Nanobody design against a Nostoc ABM domain protein

The site on this ABM domain-containing protein from Nostoc sp. poses a problem of mixed chemistry. A loop presents a bulky tryptophan beside a glutamate, with more acidic and basic side chains nearby. A binder has to cover the hydrophobic ring without burying charges that have no partner. All structures and changes in binding described here are computed, and none is confirmed by measurement.

Target sequence: MAVTLIAVFEVPWEVVDRFLAEWNEDKDFMIRQPGFIDGTLYRSAQTDAHFRFVNVARWEREDDWRDALRAGYEERRERGIDRMADWQARGITVTATVYDPALQY

Starting nanobody (VHH): QVQLQESGGGLVQAGGSLRLSCAKSGRGYDVYAYGWFRQAPGKEREFVAAIAVSDGSTNYADSVKGRFTILRDKGMNTAYLQMNSLEPEDTAVYYCAARAKRPGGSRYYEFWGQGTQVTVSS

Predicted structure:
């Protein structure tokens, strides 16, 4: 059964364009990995929202997502990129969790 | 504490230009970024432009891209908003804001000026 990944991002206004470019680059790797289904990155319509962006994506299995995440970290590290450290230095945070539906309506 | 003072607002005809200034003073933290926000009567405050101190990276609201430019003094105490091709819809109080470097890390713009009125007439 497919699982839903939800990632929430705090992104300061001054780094939004940089964040989007870097996220899009990292997304291009993730969408080629086994088990990826689809996804959308949402931008808040509210100026003062706590989470400026939310990614909602579907994966065939949780382990597919975990494997893809690890592969992405390794690929970036081989190129000398530490995305999480770079984002943390700019005030960007991410929390990502896998969900199943609890209630539908 | 960080203090911000805007200047340069006023009345201008449509198609005209204005430059807003934001001077930082007072005891307090260095800043990560300056931002400009605006609020028209009866509307929510909206984002206009921001600039990162560390590398000069910028972000603009779609409604002002190509017309407005945010700049900063290399001394890091003044930010500017150059506003070109002004339209009546740009009429608002413009606020300067800053995201400060402080322990515990603020991810939001916490320090705000008093605002400067910009009025664009037809």
């Amino acid at each position: 059964m497919a699982v839903t990944l939800i990632a929430v991002f705090e992104v300061p206004w001054e780094v939004v364009d940089r964040f989007l470019a870097e996220w899009n680059e990292d997304k291009d790797f993730m969408i080629r990995q086994p088990g990826f289904i689809d996804g959308t990155l949402y931008r808040s319509a509210q100026t003062d929202a706590h989470f400026r962006f939310v990614n909602v994506a579907r994966w065939e299995r949780e382990d597919d997502w975990r494997d893809a995440l690890r592969a992405g970290y390794e690929e970036r590290r081989e190129r000398g990129i530490d995305r999480m450290a770079d984002w943390q230095a700019r005030g960007i945070t991410v929390t990502a969790t896998v969900y199943d539906p609890a209630l539908q309506y | 504490q960080v203090q911000l003072q805007e200047s340069g607002g006023g009345l201008v005809q449509a198609g005209g230009s204005l430059r807003l200034s934001c001077a930082k003073s007072g005891r307090g933290y260095d800043v990560y970024a300056y931002g400009w926000f605006r609020q028209a009567p009866g509307k929510e405050r909206e984002f206009v432009a921001a600039i990162a101190v560390s590398d000069g990276s910028t972000n603009y609201a779609d409604s002002v891209k190509g017309r407005f430019t945010i700049l900063r003094d290399k001394g890091m105490n003044t930010a500017y908003l150059q506003m070109n091709s002004l339209e009546p819809e740009d009429t608002a109080v413009y606020y300067c804001a800053a995201r400060a470097k402080r322990p515990g890390g603020s991810r939001y713009y916490e320090f705000w000026g008093q605002g400067t009125q910009v009025t664009v007439s037809s």

Numbering runs sequentially along each chain, with no antibody scheme applied. Mutations are always in the binder, and each trial is compared with the parent sequence, the best design up to that point.

The first trial is Tyr32→Arg + Tyr109→Thr. Tyr32 in CDR1 only grazes target Glu14, while Tyr109 in CDR3 packs against target Trp13 and hydrogen-bonds to Glu14. The variant ranks lower, so the starting design remains the parent. Neither new residue holds a steady contact. Binder Ala97, Arg99 and Glu110 pick up contacts with Trp13, but these apparently do not make up for the missing tyrosines.

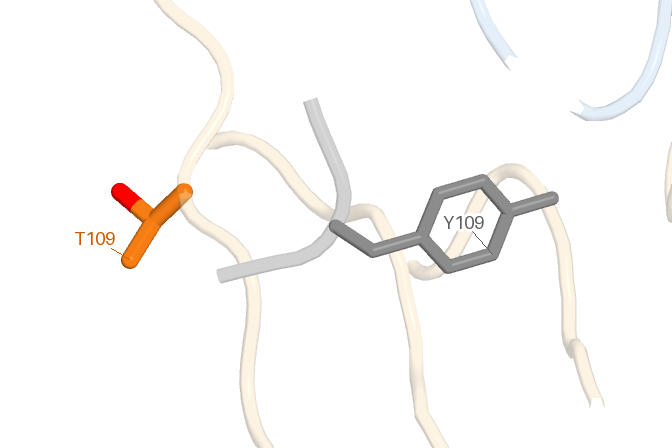
Tyr109→Thr with the old binder laid onto the new pose, the old side chain gray and the new one orange; target residues, blue in these close-ups, are too distant to be drawn here. Only one of the repeated predictions is pictured each time, with dashes for its possible hydrogen bonds; only those that persist from model to model count as bonds in the text.

Ala50→Val + Arg99→Asn changes CDR2 and CDR3. Ala50 sits against target Trp13 and Glu14. Arg99 packs on target Pro12, forms a salt bridge with Glu14 and hydrogen-bonds to the Arg90 backbone. The pair ranks much lower, and no reliable binding pose emerges. Asparagine lacks arginine's reach and charge, and valine may crowd the loop.

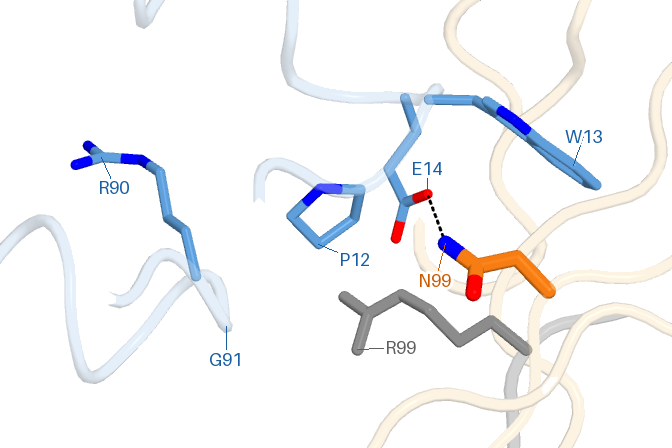
Arg99→Asn with target Pro12, Trp13, Glu14, Arg90 and Gly91.

Arg99→Tyr + Arg107→Ser replaces two CDR3 arginines. Arg99 pairs with target Glu14, while Arg107 pairs with target Glu10, lies against Gly91 and Thr93, and hydrogen-bonds to the Gly91 backbone. The result ranks far lower, with no dependable pose. Removing both positive charges from an acidic patch is a plausible cause.

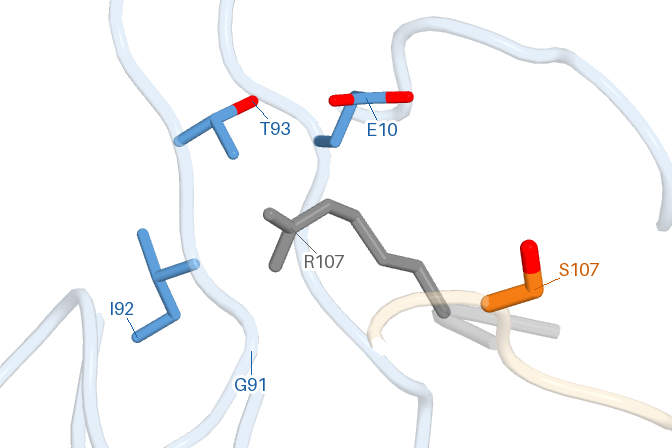
Arg107→Ser, overlaid on the parent pose, with target Glu10, Gly91 and Thr93.

In Arg99→Leu + Tyr108→Lys, the partner of target Glu14 changes along with a CDR3 tyrosine that hydrogen-bonds to target Glu10 and His50 and packs on the histidine. This variant ranks well below the parent and cannot be placed with confidence. Leucine offers a carboxylate no polar partner, which may explain part of the drop.

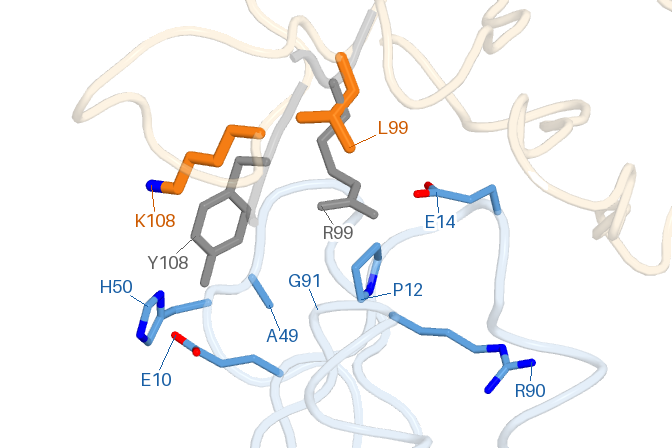
Arg99→Leu + Tyr108→Lys with target Glu10, Pro12, Glu14, His50 and Arg90.

Arg99→Gly + Tyr108→Lys alters the same residues, which face target Glu14 and the Glu10 and His50 pair. It ranks lower, though a pose survives. Gly99 has no steady contact, Lys108 just brushes His50, and binder Arg107 loses several contacts. The only difference from the previous trial is at position 99, so an empty space there seems less disruptive than leucine.

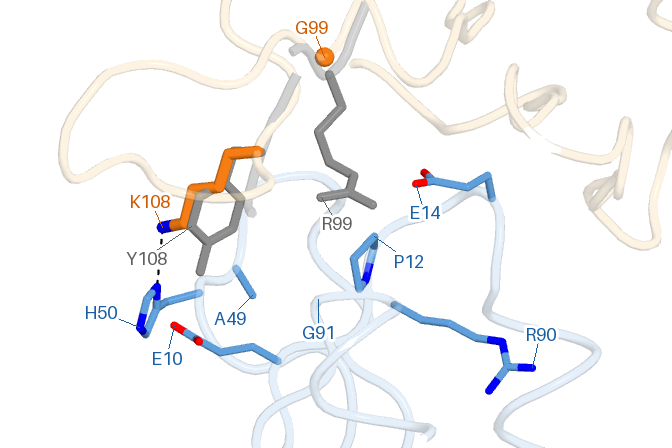
Arg99→Gly + Tyr108→Lys with target Glu10, Pro12, Glu14, His50 and Arg90.

Two CDR2 residues change in Ala50→His + Asp55→Tyr. Ala50 touches target Trp13 and Glu14, and Asp55 forms a salt bridge with target Arg18. The design falls far in the ranking, and its placement is uncertain. Histidine may not fit where a methyl group sat, and tyrosine gives up the charge pair.

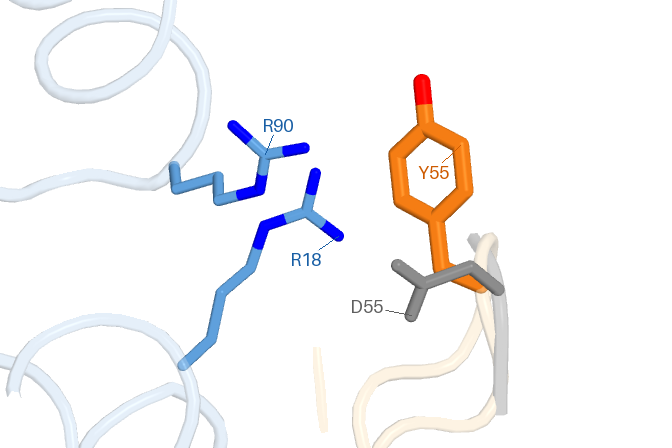
Asp55→Tyr, overlaid on the parent pose, with target Arg18 and Arg90.

Ala50→Phe + Asn59→Ile also lies in CDR2. Ala50 meets target Trp13 and Glu14, while Asn59 hydrogen-bonds to the Trp13 backbone and rests on target Val16 and Asp17. The variant ranks much lower, without a trustworthy pose. Isoleucine's side chain cannot hydrogen-bond, and phenylalanine probably needs more room than is available.

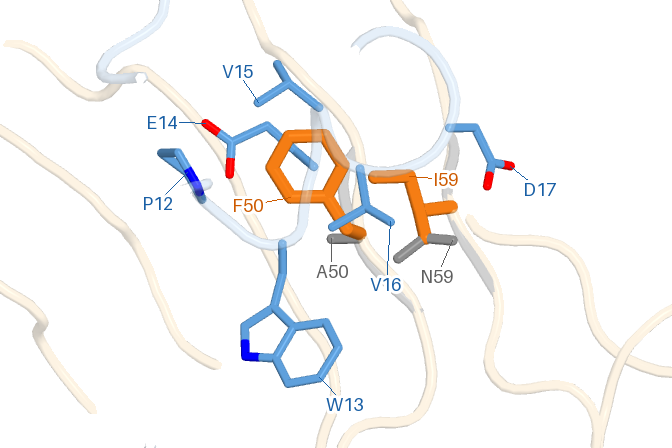
Asn59→Ile + Ala50→Phe, overlaid on the parent pose, with target Pro12 through Asp17.

Asn59→Arg + Tyr108→Thr exchanges the residues that hydrogen-bond to the target's Trp13 backbone and to its Glu10 and His50. It ranks far below the parent, and no clear pose is found. Arginine could in principle pair with target Asp17, but may be too long for a position so near the backbone.

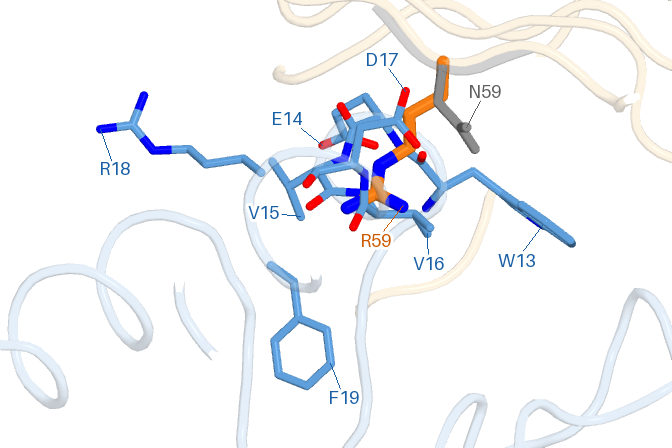
Asn59→Arg, overlaid on the parent pose, with target Trp13 through Phe19.

Arg107→Lys + Tyr108→Lys changes neighbors that both bond to target Glu10, the arginine also touching Gly91 and Thr93 and the tyrosine His50. This design ranks higher and becomes the parent sequence. Lys107 still packs on Gly91 and Thr93, Lys108 only skims His50, and the bonds to Glu10 disappear. The contacts do not explain the gain, although extra positive charge near an acidic surface may help.

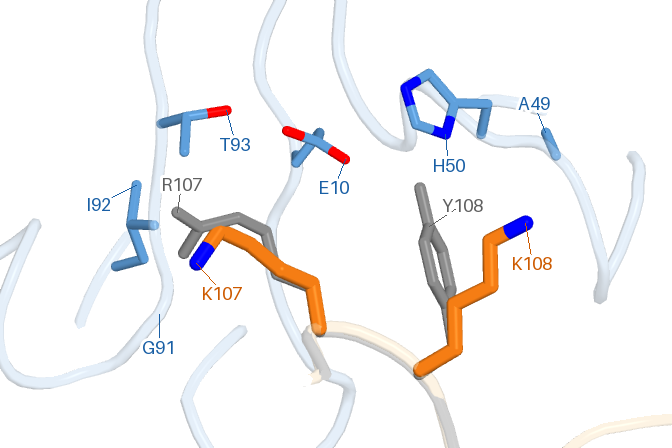
Arg107→Lys + Tyr108→Lys with target Glu10, His50, Gly91 and Thr93.

Lys107→Arg + Tyr109→Thr acts on the lysine lying against target Gly91 and Thr93 and on the tyrosine engaging target Trp13 and Glu14. The ranking drops sharply, and the pose is no longer well defined. Arginine held a pose at 107 in the starting design, so the missing ring at 109 is the likelier cause.

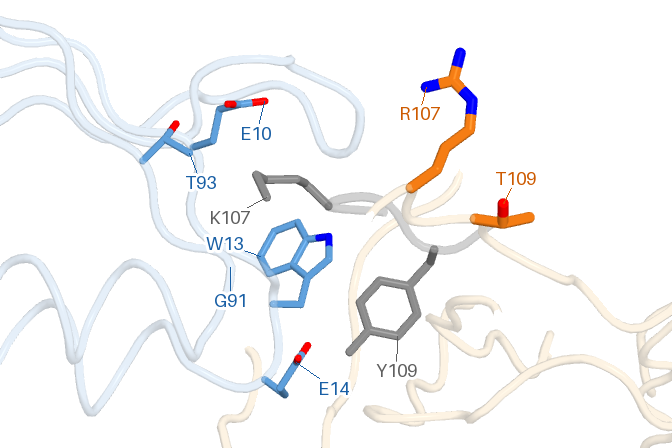
Lys107→Arg + Tyr109→Thr, overlaid on the parent pose, with target Glu10, Trp13, Glu14, Gly91 and Thr93.

Asn59→Arg + Arg99→Leu replaces Asn59, bonded to the target's Trp13 backbone, and Arg99, paired with its Glu14. The combination ranks much lower and yields no credible pose. The net charge is unchanged, which suggests that where a charge sits matters, and not just the total.

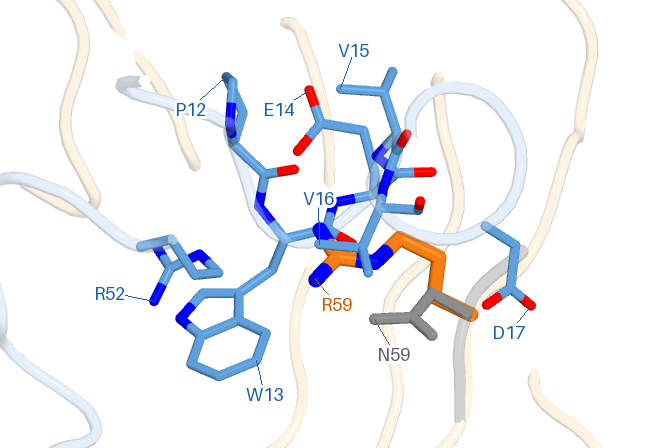
Asn59→Arg, overlaid on the parent pose, with target Pro12 through Asp17 and Arg52.

Thr58→Ile + Asn59→Ser changes adjacent CDR2 residues. Thr58 lies at the fringe of target Glu14 and Asp17, and Asn59 bonds to the Trp13 backbone while touching Val16 and Asp17. The variant ranks higher, and both mutations pass into the parent sequence. Ile58 stays peripheral, but Ser59 hydrogen-bonds to the backbone of target Trp13, Glu14, Val16 and Asp17. The framework also joins in: the Tyr60 backbone bonds to target Asp17, Lys65 forms a salt bridge with it, and Asp62 pairs with target Arg43. The shorter side chain may let this face settle closer, though neither mutation is tested alone.

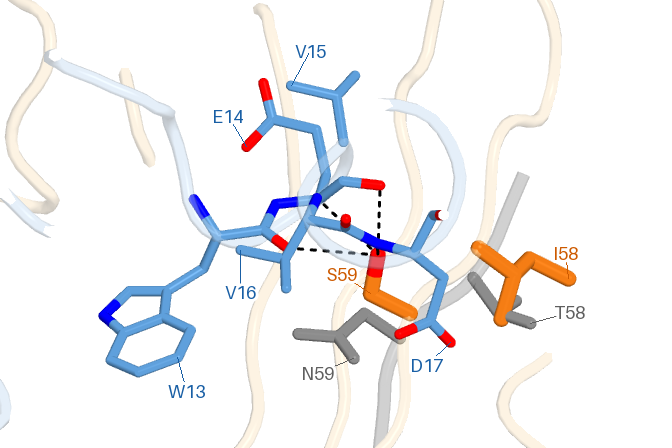
Asn59→Ser + Thr58→Ile with target Trp13 through Asp17.

In Ser57→Val + Tyr109→Asn, the CDR2 serine has only glancing contact with target Glu14, Val15, Arg18 and Arg90, whereas the tyrosine engages Trp13 and Glu14. The design ranks far lower, with no settled pose. Asparagine can donate a hydrogen bond, but probably lacks the length and flat surface to serve both target residues.

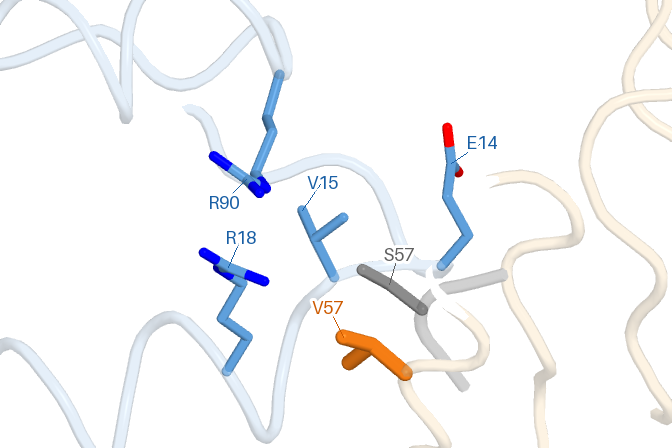
Ser57→Val with target Glu14, Val15, Arg18 and Arg90.

Asp55→Asn + Tyr109→Arg changes an aspartate that now pairs with both Arg18 and Arg90 of the target, plus the tyrosine on target Trp13 and Glu14. It ranks well below the parent, and its position on the target is unresolved. Asparagine keeps the shape of aspartate without the charge, and arginine may be a poor substitute for the ring.

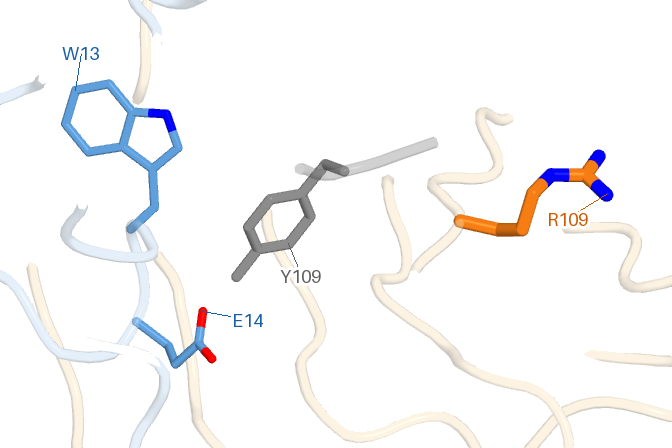
Tyr109→Arg, overlaid on the parent pose, with target Trp13 and Glu14.

Asp55→Ile + Tyr109→Gln again replaces the partner of the target's two arginines and the tyrosine beside its Trp13. The variant ranks much lower, and the binder shifts. Ile55 packs on target Val15 and Arg90, with a backbone hydrogen bond to Arg18, while Gln109 makes no lasting contact. Binder Phe47 and Ser59 lose their hold on Trp13. The new packing seems unable to repay the loss of the salt bridges and the tyrosine.

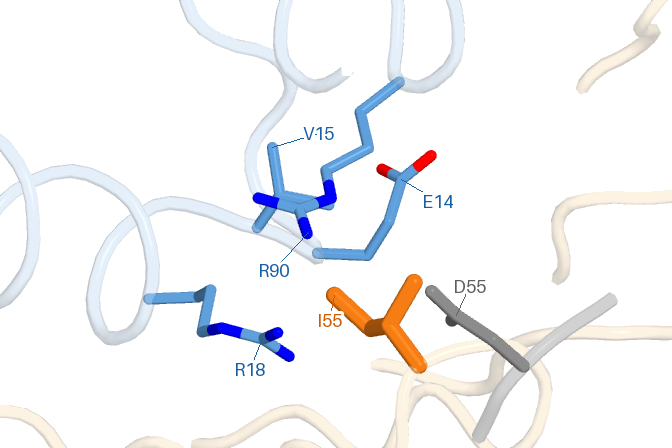
Asp55→Ile with target Glu14, Val15, Arg18 and Arg90.

Ala33→Leu + Lys107→Arg changes a CDR1 alanine touching target Glu14 and the lysine that now rests on target Glu10 and Gly91. The outcome is a far lower rank and no reliable pose. Leucine may crowd the glutamate, though a cost from restoring arginine cannot be excluded.

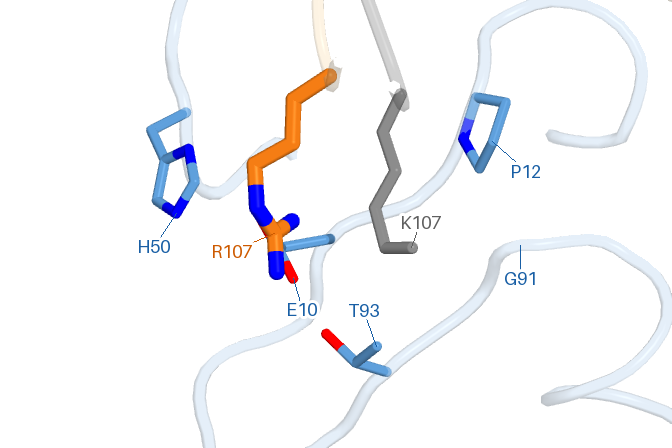
Lys107→Arg, overlaid on the parent pose, with target Glu10, Pro12, His50, Gly91 and Thr93.

Ser59→Asn + Lys108→Tyr restores two starting residues. Ser59 bonds along the target backbone between Trp13 and Asp17, while Lys108 lightly touches target Asp48 and His50. The design ranks lower. Tyr108 regains its bonds to target Glu10 and His50, but Asn59 keeps only the Trp13 backbone bond, and the contacts of binder Tyr60, Asp62 and Lys65 vanish. Since Ile58 is still present, those framework contacts probably depend on serine at 59.

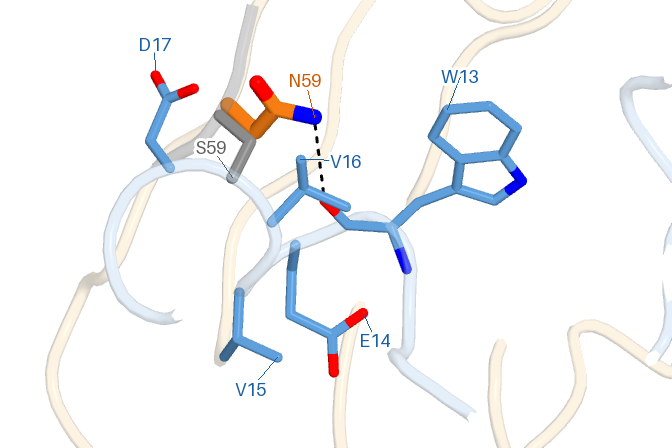
Ser59→Asn with target Trp13 through Asp17.

Ala52→Leu + Tyr109→Lys changes two neighbors of target Glu14, the CDR2 alanine packed against it and the tyrosine that also touches Trp13. The pair ranks far lower, with no convincing pose. Lysine could match the glutamate's charge but has no ring for Trp13, and leucine may be too large.

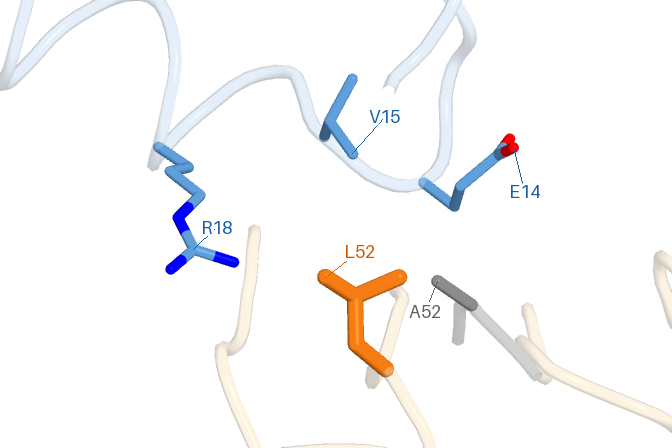
Ala52→Leu with target Glu14, Val15 and Arg18.

Ala33→Lys + Tyr109→Ile replaces the CDR1 alanine against target Glu14 and the tyrosine spanning Trp13 and Glu14. It ranks much lower, and no pose can be assigned with confidence. Dividing the work between a cation and an aliphatic group apparently does not reproduce the original fit.

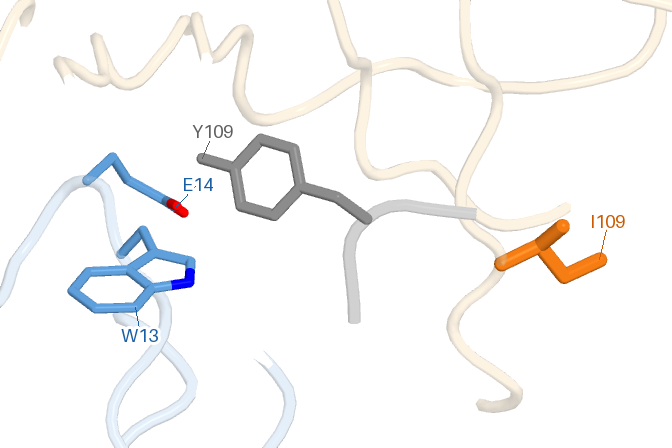
Tyr109→Ile, overlaid on the parent pose, with target Trp13 and Glu14.

The best design overall carries Thr58→Ile + Asn59→Ser + Arg107→Lys + Tyr108→Lys. It ranks far higher than the starting nanobody, and its predicted interface is moderately confident.

Final sequence: QVQLQESGGGLVQAGGSLRLSCAKSGRGYDVYAYGWFRQAPGKEREFVAAIAVSDGSISYADSVKGRFTILRDKGMNTAYLQMNSLEPEDTAVYYCAARAKRPGGSKKYEFWGQGTQVTVSS

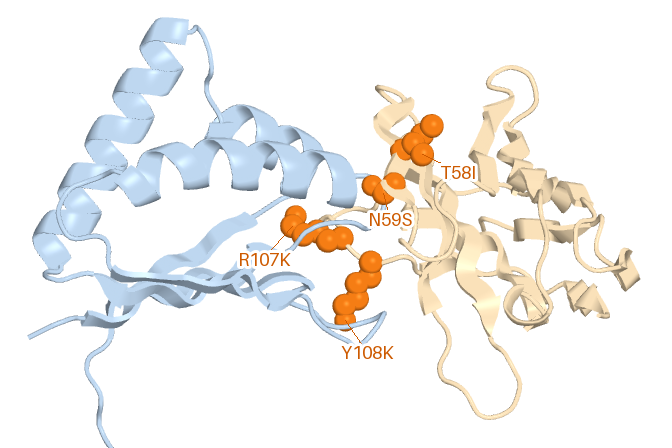
The final complex, with the target pale blue, the binder pale orange and the side chains that differ from the start as orange spheres.

The predictions favor a binder built around target Trp13 and Glu14. Framework Phe37 and Phe47 pack on the tryptophan, Arg99 supplies a long positive side chain for the glutamate, and Tyr109 serves both with its ring and hydroxyl. Positions 33, 50 and 52 appear to need small side chains such as alanine. Around this core, the models favor a small hydroxyl at 59 for the target backbone, a carboxylate at 55 for target Arg18 and Arg90, and framework Asp62 and Lys65 opposite target Arg43 and Asp17. Lysines at 107 and 108 are favored together, for reasons the contacts leave open.

The changes to avoid are added bulk at 33, 50, 52 or 59, loss of charge at 55 or 99, and replacement of Tyr109. Every variant with one of these ranks lower, but each carries a second mutation, so the advice rests on recurring patterns in the predictions rather than on isolated effects.